Student: The DUF3786 domain-containing protein has a methionine on the exposed strand where our small binder docks. Before we discuss it, here are the two sequences.

Target: MEKQKYILNNTYGINGIEKISLKEIMKIFSVPEEVEMKLSDDKITISIDLIYKGLKIYYSLYFFVENLKKPENQSLTFCMEKLYLNNRESIKVGDEIKTVLPKIRKYLKRNNKNLNFKYEEDKFFGEYLFDDGNIHIFFEKFGSKKVMDDIMISLPYEDILPENKEVLAEISKIMEIKNKIDGLFWDE

Starting binder: MRRRPRPIEAETDDELLALFRFIAAVSDGPDEAIVTLPSGPYLVRLLELYRDDDGNIVFRFRIEPLD

Co-folded model of the target and the binder:
């Protein structure tokens, strides 16, 4: 079966996503193969990872500590094996960084984006963060070669959409069950 | 022999909300359920429930189409 293509639009959405919307994600990407949910120990963050073949979508909700029922912000990050920068040009895990960078710069110029980036490396690994982290590229070093090993695309933070609030209520029920289970561990 | 779980129909046509509503039900009851979503029937299975090294509570679910 053919893999779904993941195409970057000019607002850093994938496949036409323009806002952080779980309904829109499900409409475009369908039902995931796996879901991973995390509640941080301090209850500031609930993370939902939607796992598809060749794509992981990190959806995060941020709260004030005192009010788990009323999130303040949400974020969305796409982590994928292959990214199309338009209908024809792509970058993928396994590409040498020297071939990747010109393609990313071309995308940024074409879409009137900031060309600045942060760059860090150590003995074995490194990363590029383009346009304040909206495009995040990771690589591993093999001698003089730098081979891309991860691609992350992030949408900026935004307020919670009303439609997501009903999903949050169901997530809160799951977290209530988790707290009950934690109580059992303490009794041992 | 363990009996297969009964199908749980969605109460809404919002596929994402229906999915999370059924995940919540499975987390408190049996470790798997058959869920009928607008896109079709699925087997939802709780794979893991644990506390990670950072203290986060983690639920992992596998979702398999039955058609």
């Amino acid at each position: 079966m053919e893999k779904q293509k993941y195409i970057l639009n000019n607002t850093y959405g994938i496949n036409g996503i323009e806002k952080i919307s779980l309904k829109e994600i499900m409409k475009i990407f369908s039902v995931p193969e796996e879901v991973e949910m995390k509640l941080s120990d301090d209850k500031i963050t609930i993370s939902i990872d939607l796992i598809y073949k060749g794509l992981k979508i990190y959806y995060s909700l941020y709260f004030f500590v005192e009010n788990l029922k009323k999130p303040e912000n949400q974020s969305l990050t796409f982590c994928m094996e292959k990214l199309y920068l338009n209908n024809r040009e792509s970058i993928k895990v396994g590409d040498e960084i020297k071939t990747v960078l010109p393609k990313i710069r071309k995308y940024l110029k074409r879409n009137n984006k900031n060309l600045n980036f942060k760059y860090e490396e150590d003995k074995f690994f490194g990363e590029y963060l383009f346009d304040d982290g909206n495009i995040h590229i990771f690589f591993e070093k093999f001698g003089s070669k730098k081979v891309m090993d991860d691609i992350m695309i992030s949408l900026p933070y935004e307020d919670i959409l009303p439609e997501n609030k009903e999903v949050l209520a169901e997530i809160s029920k799951i977290m209530e069950i988790k707290n009950k289970i934690d109580g059992l561990f303490w009794d041992e | 022999m363990r009996r297969r779980p009964r199908p749980i129909e969605a109460e809404t046509d919002d596929e994402l909300l229906a999915l999370f509503r059924f995940i919540a039900a499975v987390s408190d009851g049996p470790d798997e359920a058959i869920v009928t979503l607008p896109s079709g029937p699925y087997l939802v299975r709780l794979l893991e429930l644990y506390r990670d090294d950072d203290g986060n509570i983690v639920f992992r679910f596998r979702i398999e189409p039955l058609d």

That methionine is the target's Met37. What meets it?

Tutor: Phe20, from the binder's first helix, packs against it, and Phe59, on the binder's fourth strand, pairs with it backbone to backbone. Around it, the binder's helix lies along target helices bearing Met26, Val167 and Ile174, while its fourth strand runs beside the target strand from Glu33 to Leu39. Bear in mind that the structures and the verdicts on binding are all computed; no experiment stands behind them.

Student: First round: P7I/R51E. Pro7 is on strand 1 and Arg51 on strand 3. Would one anticipate weaker binding than the parent's?

Tutor: No, better binding is predicted, so this becomes the parent. Arg51 forms salt bridges with the target's Asp41 and Asp182, but also sits near Lys178, which has the same charge. Glu51 has no steady contact, and neither Pro7 nor Ile7 touches the target. Relief from the repulsion at Lys178 may help, though the two changes came together and neither can claim the gain.

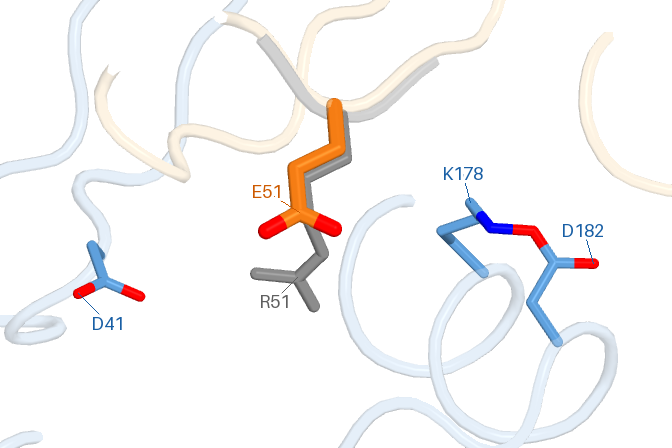
R51E close up, with the old side chain gray, the new one orange, and the target's Asp41, Lys178 and Asp182 blue. Here and below, any dashes link polar atoms that lie close in one sampled model; the discussion ignores those that don't recur across predictions.

Student: Next, V58F/F59L, neighbours on strand 4. Is that neutral as far as binding goes?

Tutor: Yes, about neutral by prediction, and the parent stays. Val58 packs on the target's Glu36 and Lys38; Phe58 keeps only Lys38. Phe59 lies on Ile174, Met175 and Lys178, whereas Leu59 gives those up and packs on Met37, keeping its backbone hydrogen bond there. Losses and gains perhaps roughly cancel.

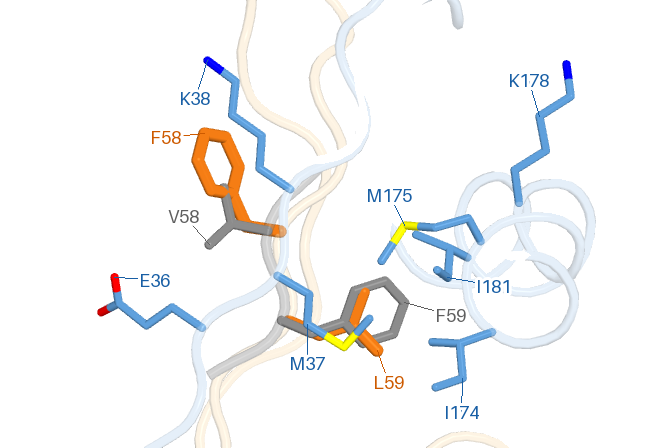
V58F and F59L, with the target's Glu36, Met37, Lys38, Ile174, Met175, Lys178 and Ile181.

Student: Now L17F/R62S, one on helix 1 and one on strand 4. Is the variant predicted to bind more tightly or more loosely than the parent?

Tutor: Neither; it is expected to bind about as well, and the parent stays. Leu17 rests on the target's Glu166. The binder shifts in its modelled pose, and Phe17 reaches Met26, Val35, Met37, Ile48 and Leu50 instead. Meanwhile Arg62 loses its salt bridge with Glu34, since Ser62 makes only slight contact there. The aromatic ring's new nonpolar contacts may make up for the missing charge pair.

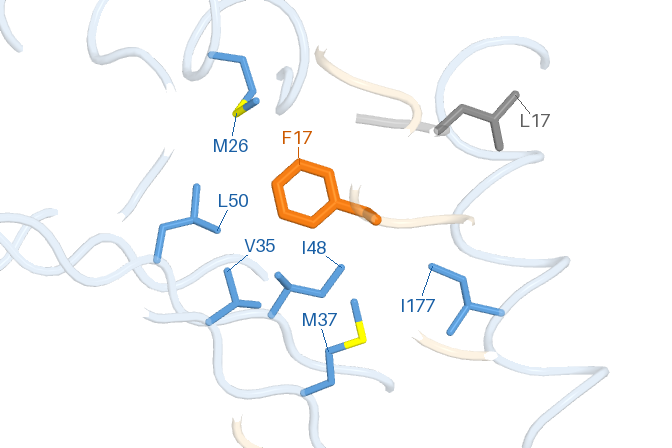
L17F, the old binder laid onto the new pose, with the target's Met26, Val35, Met37, Ile48, Leu50 and Ile177.

Student: Quick one: does R21N/D54K/F59H/I63H improve predicted binding? That is helix 1, a loop and two places on strand 4.

Tutor: No, it is predicted to bind worse, so the parent stays. Arg21 has a salt bridge with the target's Glu170; Asn21 has a hydrogen bond to Lys180 instead. His59 keeps the backbone bond to Met37 but swaps Ile174, Met175 and Lys178 for Ile181. His63 holds Val31 and the backbone bond to Glu33, and adds Val35 and a hydrogen bond to the backbone of Pro32. Residue 54 hardly meets Asp41 either way. The lost charge pair may matter, but the pose also moves, and four changes together can't be separated.

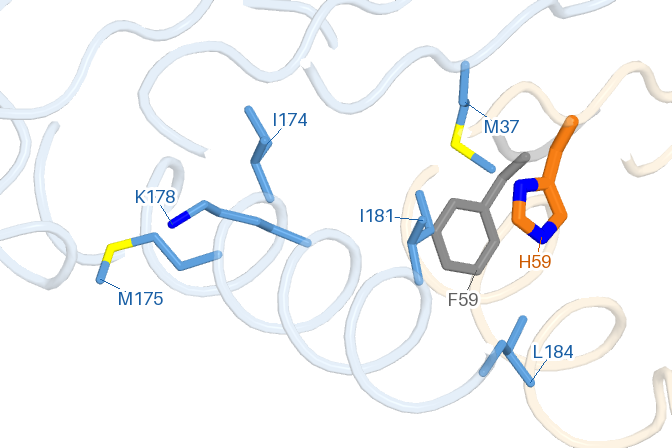
F59H, with the target's Met37, Ile174, Met175, Lys178, Ile181 and Leu184.

Student: S27F/I63Y, then: the far part of helix 1 and the end of strand 4. Would one anticipate weaker binding than the parent's?

Tutor: Yes, far weaker binding is predicted, and the parent stays. Ser27 scarcely meets the target's Ile174, while Phe27 gains Ile177, Lys180, Ile181 and Leu184. Tyr63 keeps Val31 and adds Val35, but the backbone bond that Ile63 has with Glu33 is gone. Leu16 also loses Lys23, Met26 and Val167. So new contact area alone doesn't predict success; bulky rings here may cost more in neighbouring contacts than they earn.

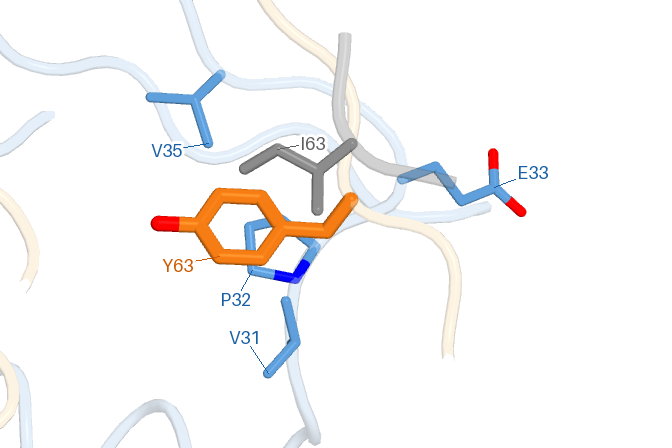
I63Y, with the target's Val31, Pro32, Glu33 and Val35.

Student: Is N56Y/V58W, both on strand 4, a neutral change?

Tutor: No, it is predicted to be detrimental, and the parent stays. Asn56 packs on the target's Ser40 and its side chain hydrogen-bonds to the backbone of Asp41. Tyr56 packs on Lys38, Ser40 and Asp41 without that bond. Trp58 keeps Val58's contacts with Glu36 and Lys38. The missing hydrogen bond is a plausible cause, though the tryptophan came along too.

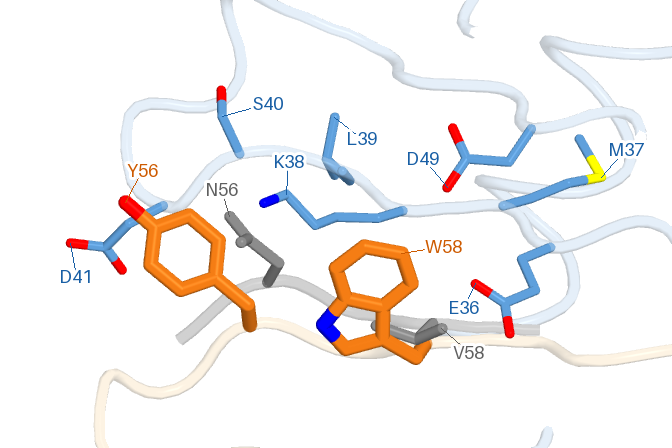
N56Y and V58W, with the target's Glu36, Met37, Lys38, Leu39, Ser40, Asp41 and Asp49.

Student: F20M/R21Y/D28L/D54N puts three changes on helix 1 and one in a loop. Is it predicted to bind more tightly or more loosely than the parent?

Tutor: More loosely, and the parent stays. Phe20 packs on the target's Met37, Ile48, Val167 and Ile171; Met20 keeps only Ile48 and adds Ile177. Tyr21 has no charge to pair with Glu170 and just grazes Lys173. Leu28 trades Ile177 for Lys180 and Leu184, and residue 54 hardly changes. Thinner nonpolar packing at 20 could contribute, but the pose shifts and the changes are tangled together.

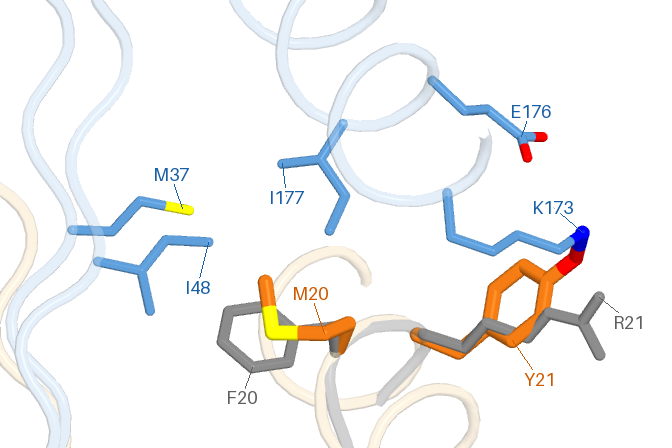
F20M and R21Y, the old binder laid onto the new pose, with the target's Met37, Ile48, Lys173, Glu176 and Ile177.

Student: Does L19F/F61E, on helix 1 and strand 4, make predicted binding better?

Tutor: No, worse, and the parent stays. Leu19 packs on the target's Met26 and Pro32; Phe19 finds Val31 instead. Glu61 keeps the backbone bond to Val35 but loses Phe61's packing on Met37. A charged side chain is probably a poor match for that nonpolar methionine, though Phe19 may share the blame.

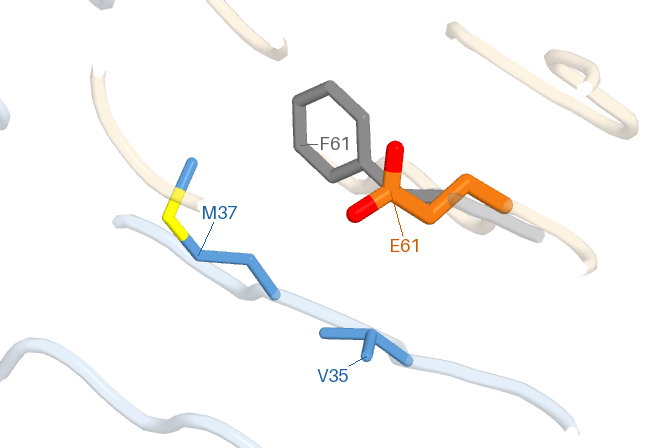
F61E, with the target's Val35 and Met37.

Student: F20R/R62Q: helix 1 again, and strand 4. Would one anticipate weaker binding than the parent's?

Tutor: Yes, much weaker, so the parent stays. The model can't settle on a reliable placement for this variant, so its new contacts can't be read. What is at stake is clear from the parent: Phe20's packing on the target's Met37, Ile48, Val167 and Ile171, and Arg62's salt bridge with Glu34. Putting a positive charge in that nonpolar patch is a likely problem, but R62Q is not ruled out.

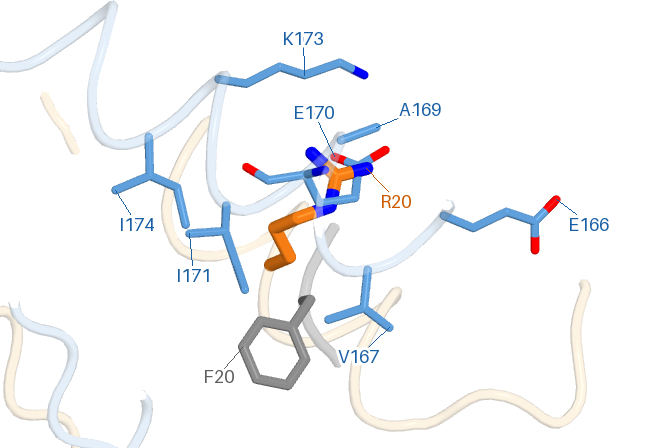
F20R laid onto the earlier design's pose, with the target's Glu166, Val167, Ala169, Glu170, Ile171, Lys173 and Ile174.

Student: S27A/E32Q/L37M/L49F covers helix 1, strand 2 twice, and strand 3. Is it neutral?

Tutor: No, it is predicted to be beneficial, and it becomes the parent. Ala27 meets the target's Ile174 as lightly as Ser27 did, and residue 32 has no steady contact before or after. Met37 of the binder, not to be confused with the target's, eases off Val31. Phe49 keeps Leu49's packing on Lys178 and adds Asp182, while Arg60 gains a salt bridge with Glu36. The larger ring at 49 may help, but four changes share the credit.

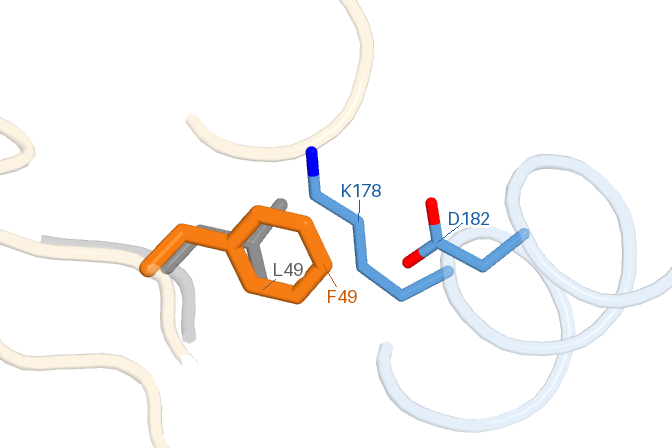
L49F, with the target's Lys178 and Asp182.

Student: From that parent, R21K/I23M, both on helix 1. Is tighter or looser binding predicted?

Tutor: Tighter, and this is now the parent. Lys21 keeps both the packing and the salt bridge with the target's Glu170. Met23 keeps Ile23's contacts with Val35 and Ile174 and adds Met37. Arg60's salt bridge with Glu36 disappears, though. The extra nonpolar contact from Met23 is a reasonable explanation, not an isolated one.

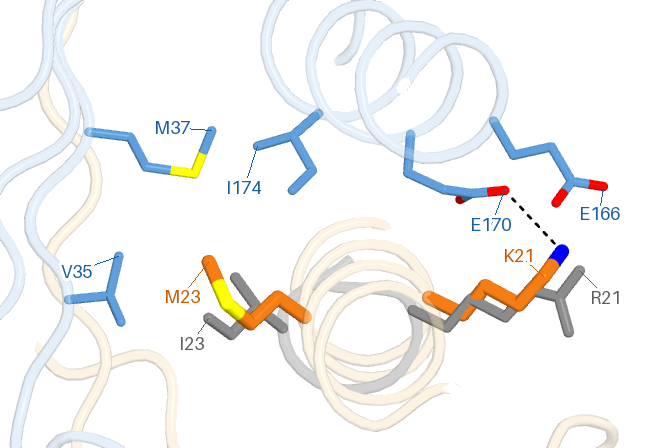
R21K and I23M, with the target's Val35, Met37, Glu166, Glu170 and Ile174.

Student: Does L19I/N56D, on helix 1 and strand 4, improve predicted binding?

Tutor: No, it is predicted to bind worse, and the parent stays. Ile19 keeps the target's Met26 but swaps Pro32 for Val31. Asp56 keeps Ser40 and the hydrogen bond to the backbone of Asp41, and adds Lys38. Ile63 loses Glu34 and Val35. Those small shifts don't clearly explain the drop.

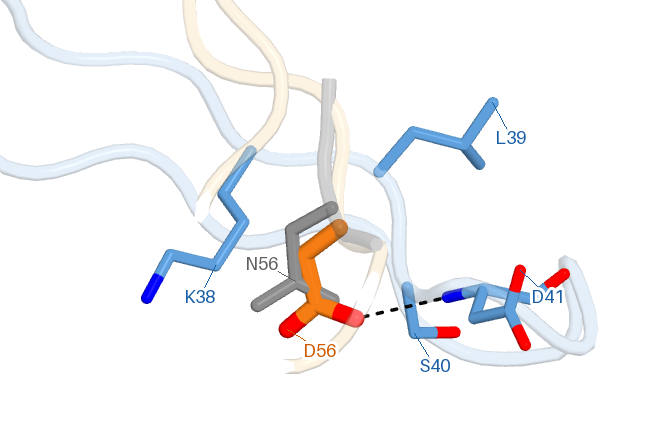
N56D as paired with L19I, with the target's Lys38, Leu39, Ser40 and Asp41.

Student: M23A/N56D keeps the aspartate but alters helix 1 at 23. Would one anticipate weaker binding?

Tutor: Yes, far weaker by prediction, and the parent stays. Met23 touches the target's Val35, Met37 and Ile174; Ala23 keeps only Met37. Asp56 even gains a salt bridge with Lys38 while holding its other contacts. The short alanine probably leaves too little nonpolar contact, although this round alone can't clear Asp56.

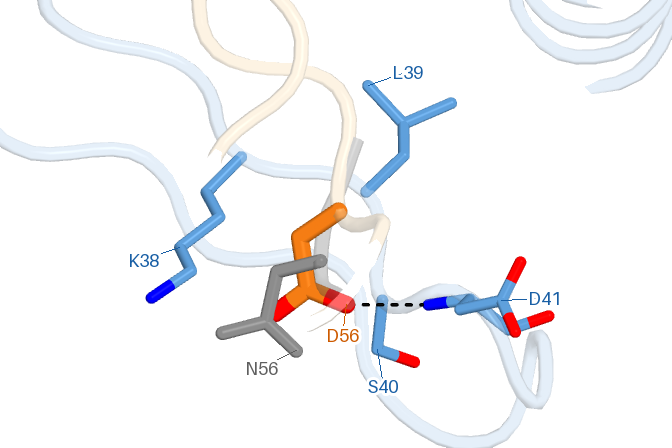
N56D as paired with M23A, with the target's Lys38, Leu39, Ser40 and Asp41.

Student: And K21R/N56D, with arginine back on helix 1? Is that neutral?

Tutor: Yes, roughly neutral by prediction, and the parent stays. Arg21 keeps the salt bridge with the target's Glu170 and adds one with Glu166. Asp56 again packs on Lys38 and Ser40 and bonds to the backbone of Asp41. Either positive side chain appears to suit the acidic pair, and Asp56 looks tolerable here, which casts more suspicion on its partners in the two previous rounds.

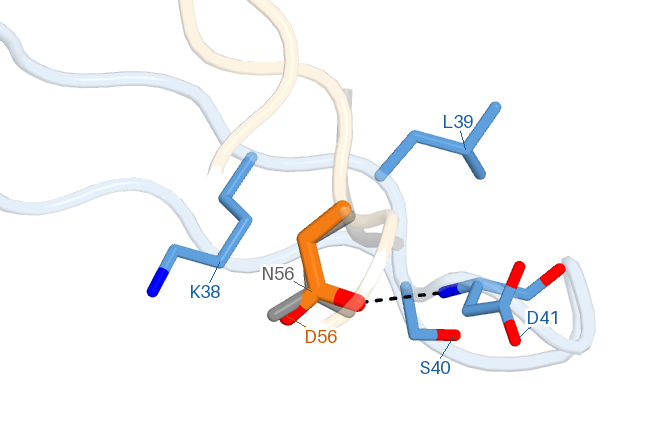
N56D as paired with K21R, with the target's Lys38, Leu39, Ser40 and Asp41.

Student: L19I/A24I, both on helix 1: more tightly or more loosely than the parent?

Tutor: Far more loosely, by prediction, and the parent stays. Ile19 gives up the target's Met26 and Pro32 for Val31. Ile24 keeps Ile174 and adds Glu170 and Lys173, yet Lys21 loses its salt bridge with Glu170, Met23 loses Ile174, and Phe49 loses Lys178. The bulkier side chain at 24 may disturb its neighbours, but Ile19 came with it.

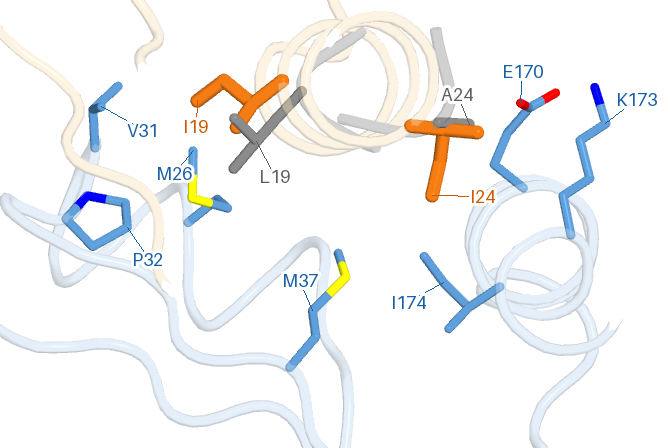
L19I and A24I, with the target's Met26, Val31, Pro32, Met37, Glu170, Lys173 and Ile174.

Student: So which design finishes as the best?

Tutor: The one from the R21K/I23M round, which also carries P7I, R51E, S27A, E32Q, L37M and L49F. It is predicted to bind far better than the start.

Final binder: MRRRPRIIEAETDDELLALFKFMAAVADGPDQAIVTMPSGPYLVRLLEFYEDDDGNIVFRFRIEPLD

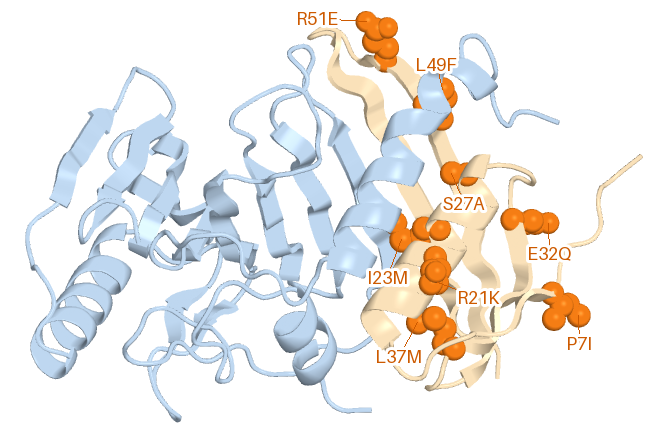
The whole final complex, target pale blue and binder pale orange, with side chains that differ from the start as orange spheres.

Student: What does this target want from a binder?

Tutor: The predictions favor a nonpolar helix face against the target's Met26, Met37, Val167 and Ile174. Keep Phe at 20, since both Met and Arg came with losses, and a long nonpolar Met at 23 rather than Ala. Leu at 19 looks preferable to Phe or Ile, though neither was tested alone. Keep 24 small, and be wary of a large ring at 27. At 21, Lys or Arg can pair with Glu170.

On strand 4, backbone pairing with Glu33, Val35, Met37 and Leu39 carries much of the interface. Position 56 seems to want a small polar side chain, Asn or Asp, that can reach the backbone of Asp41. Nonpolar residues suit 59, where Leu held up and His did not, and 61, where Glu came with a loss. Ile63 fared better than His or Tyr. Arg62 pairs with Glu34, but Ser held level alongside L17F, so that salt bridge may not be essential.

On strand 3, Phe49 against Lys178 and a residue other than Arg at 51 both arrived in improved designs, though in company. Above all, avoid putting charge into the nonpolar patch, and don't assume that more contacts mean better binding.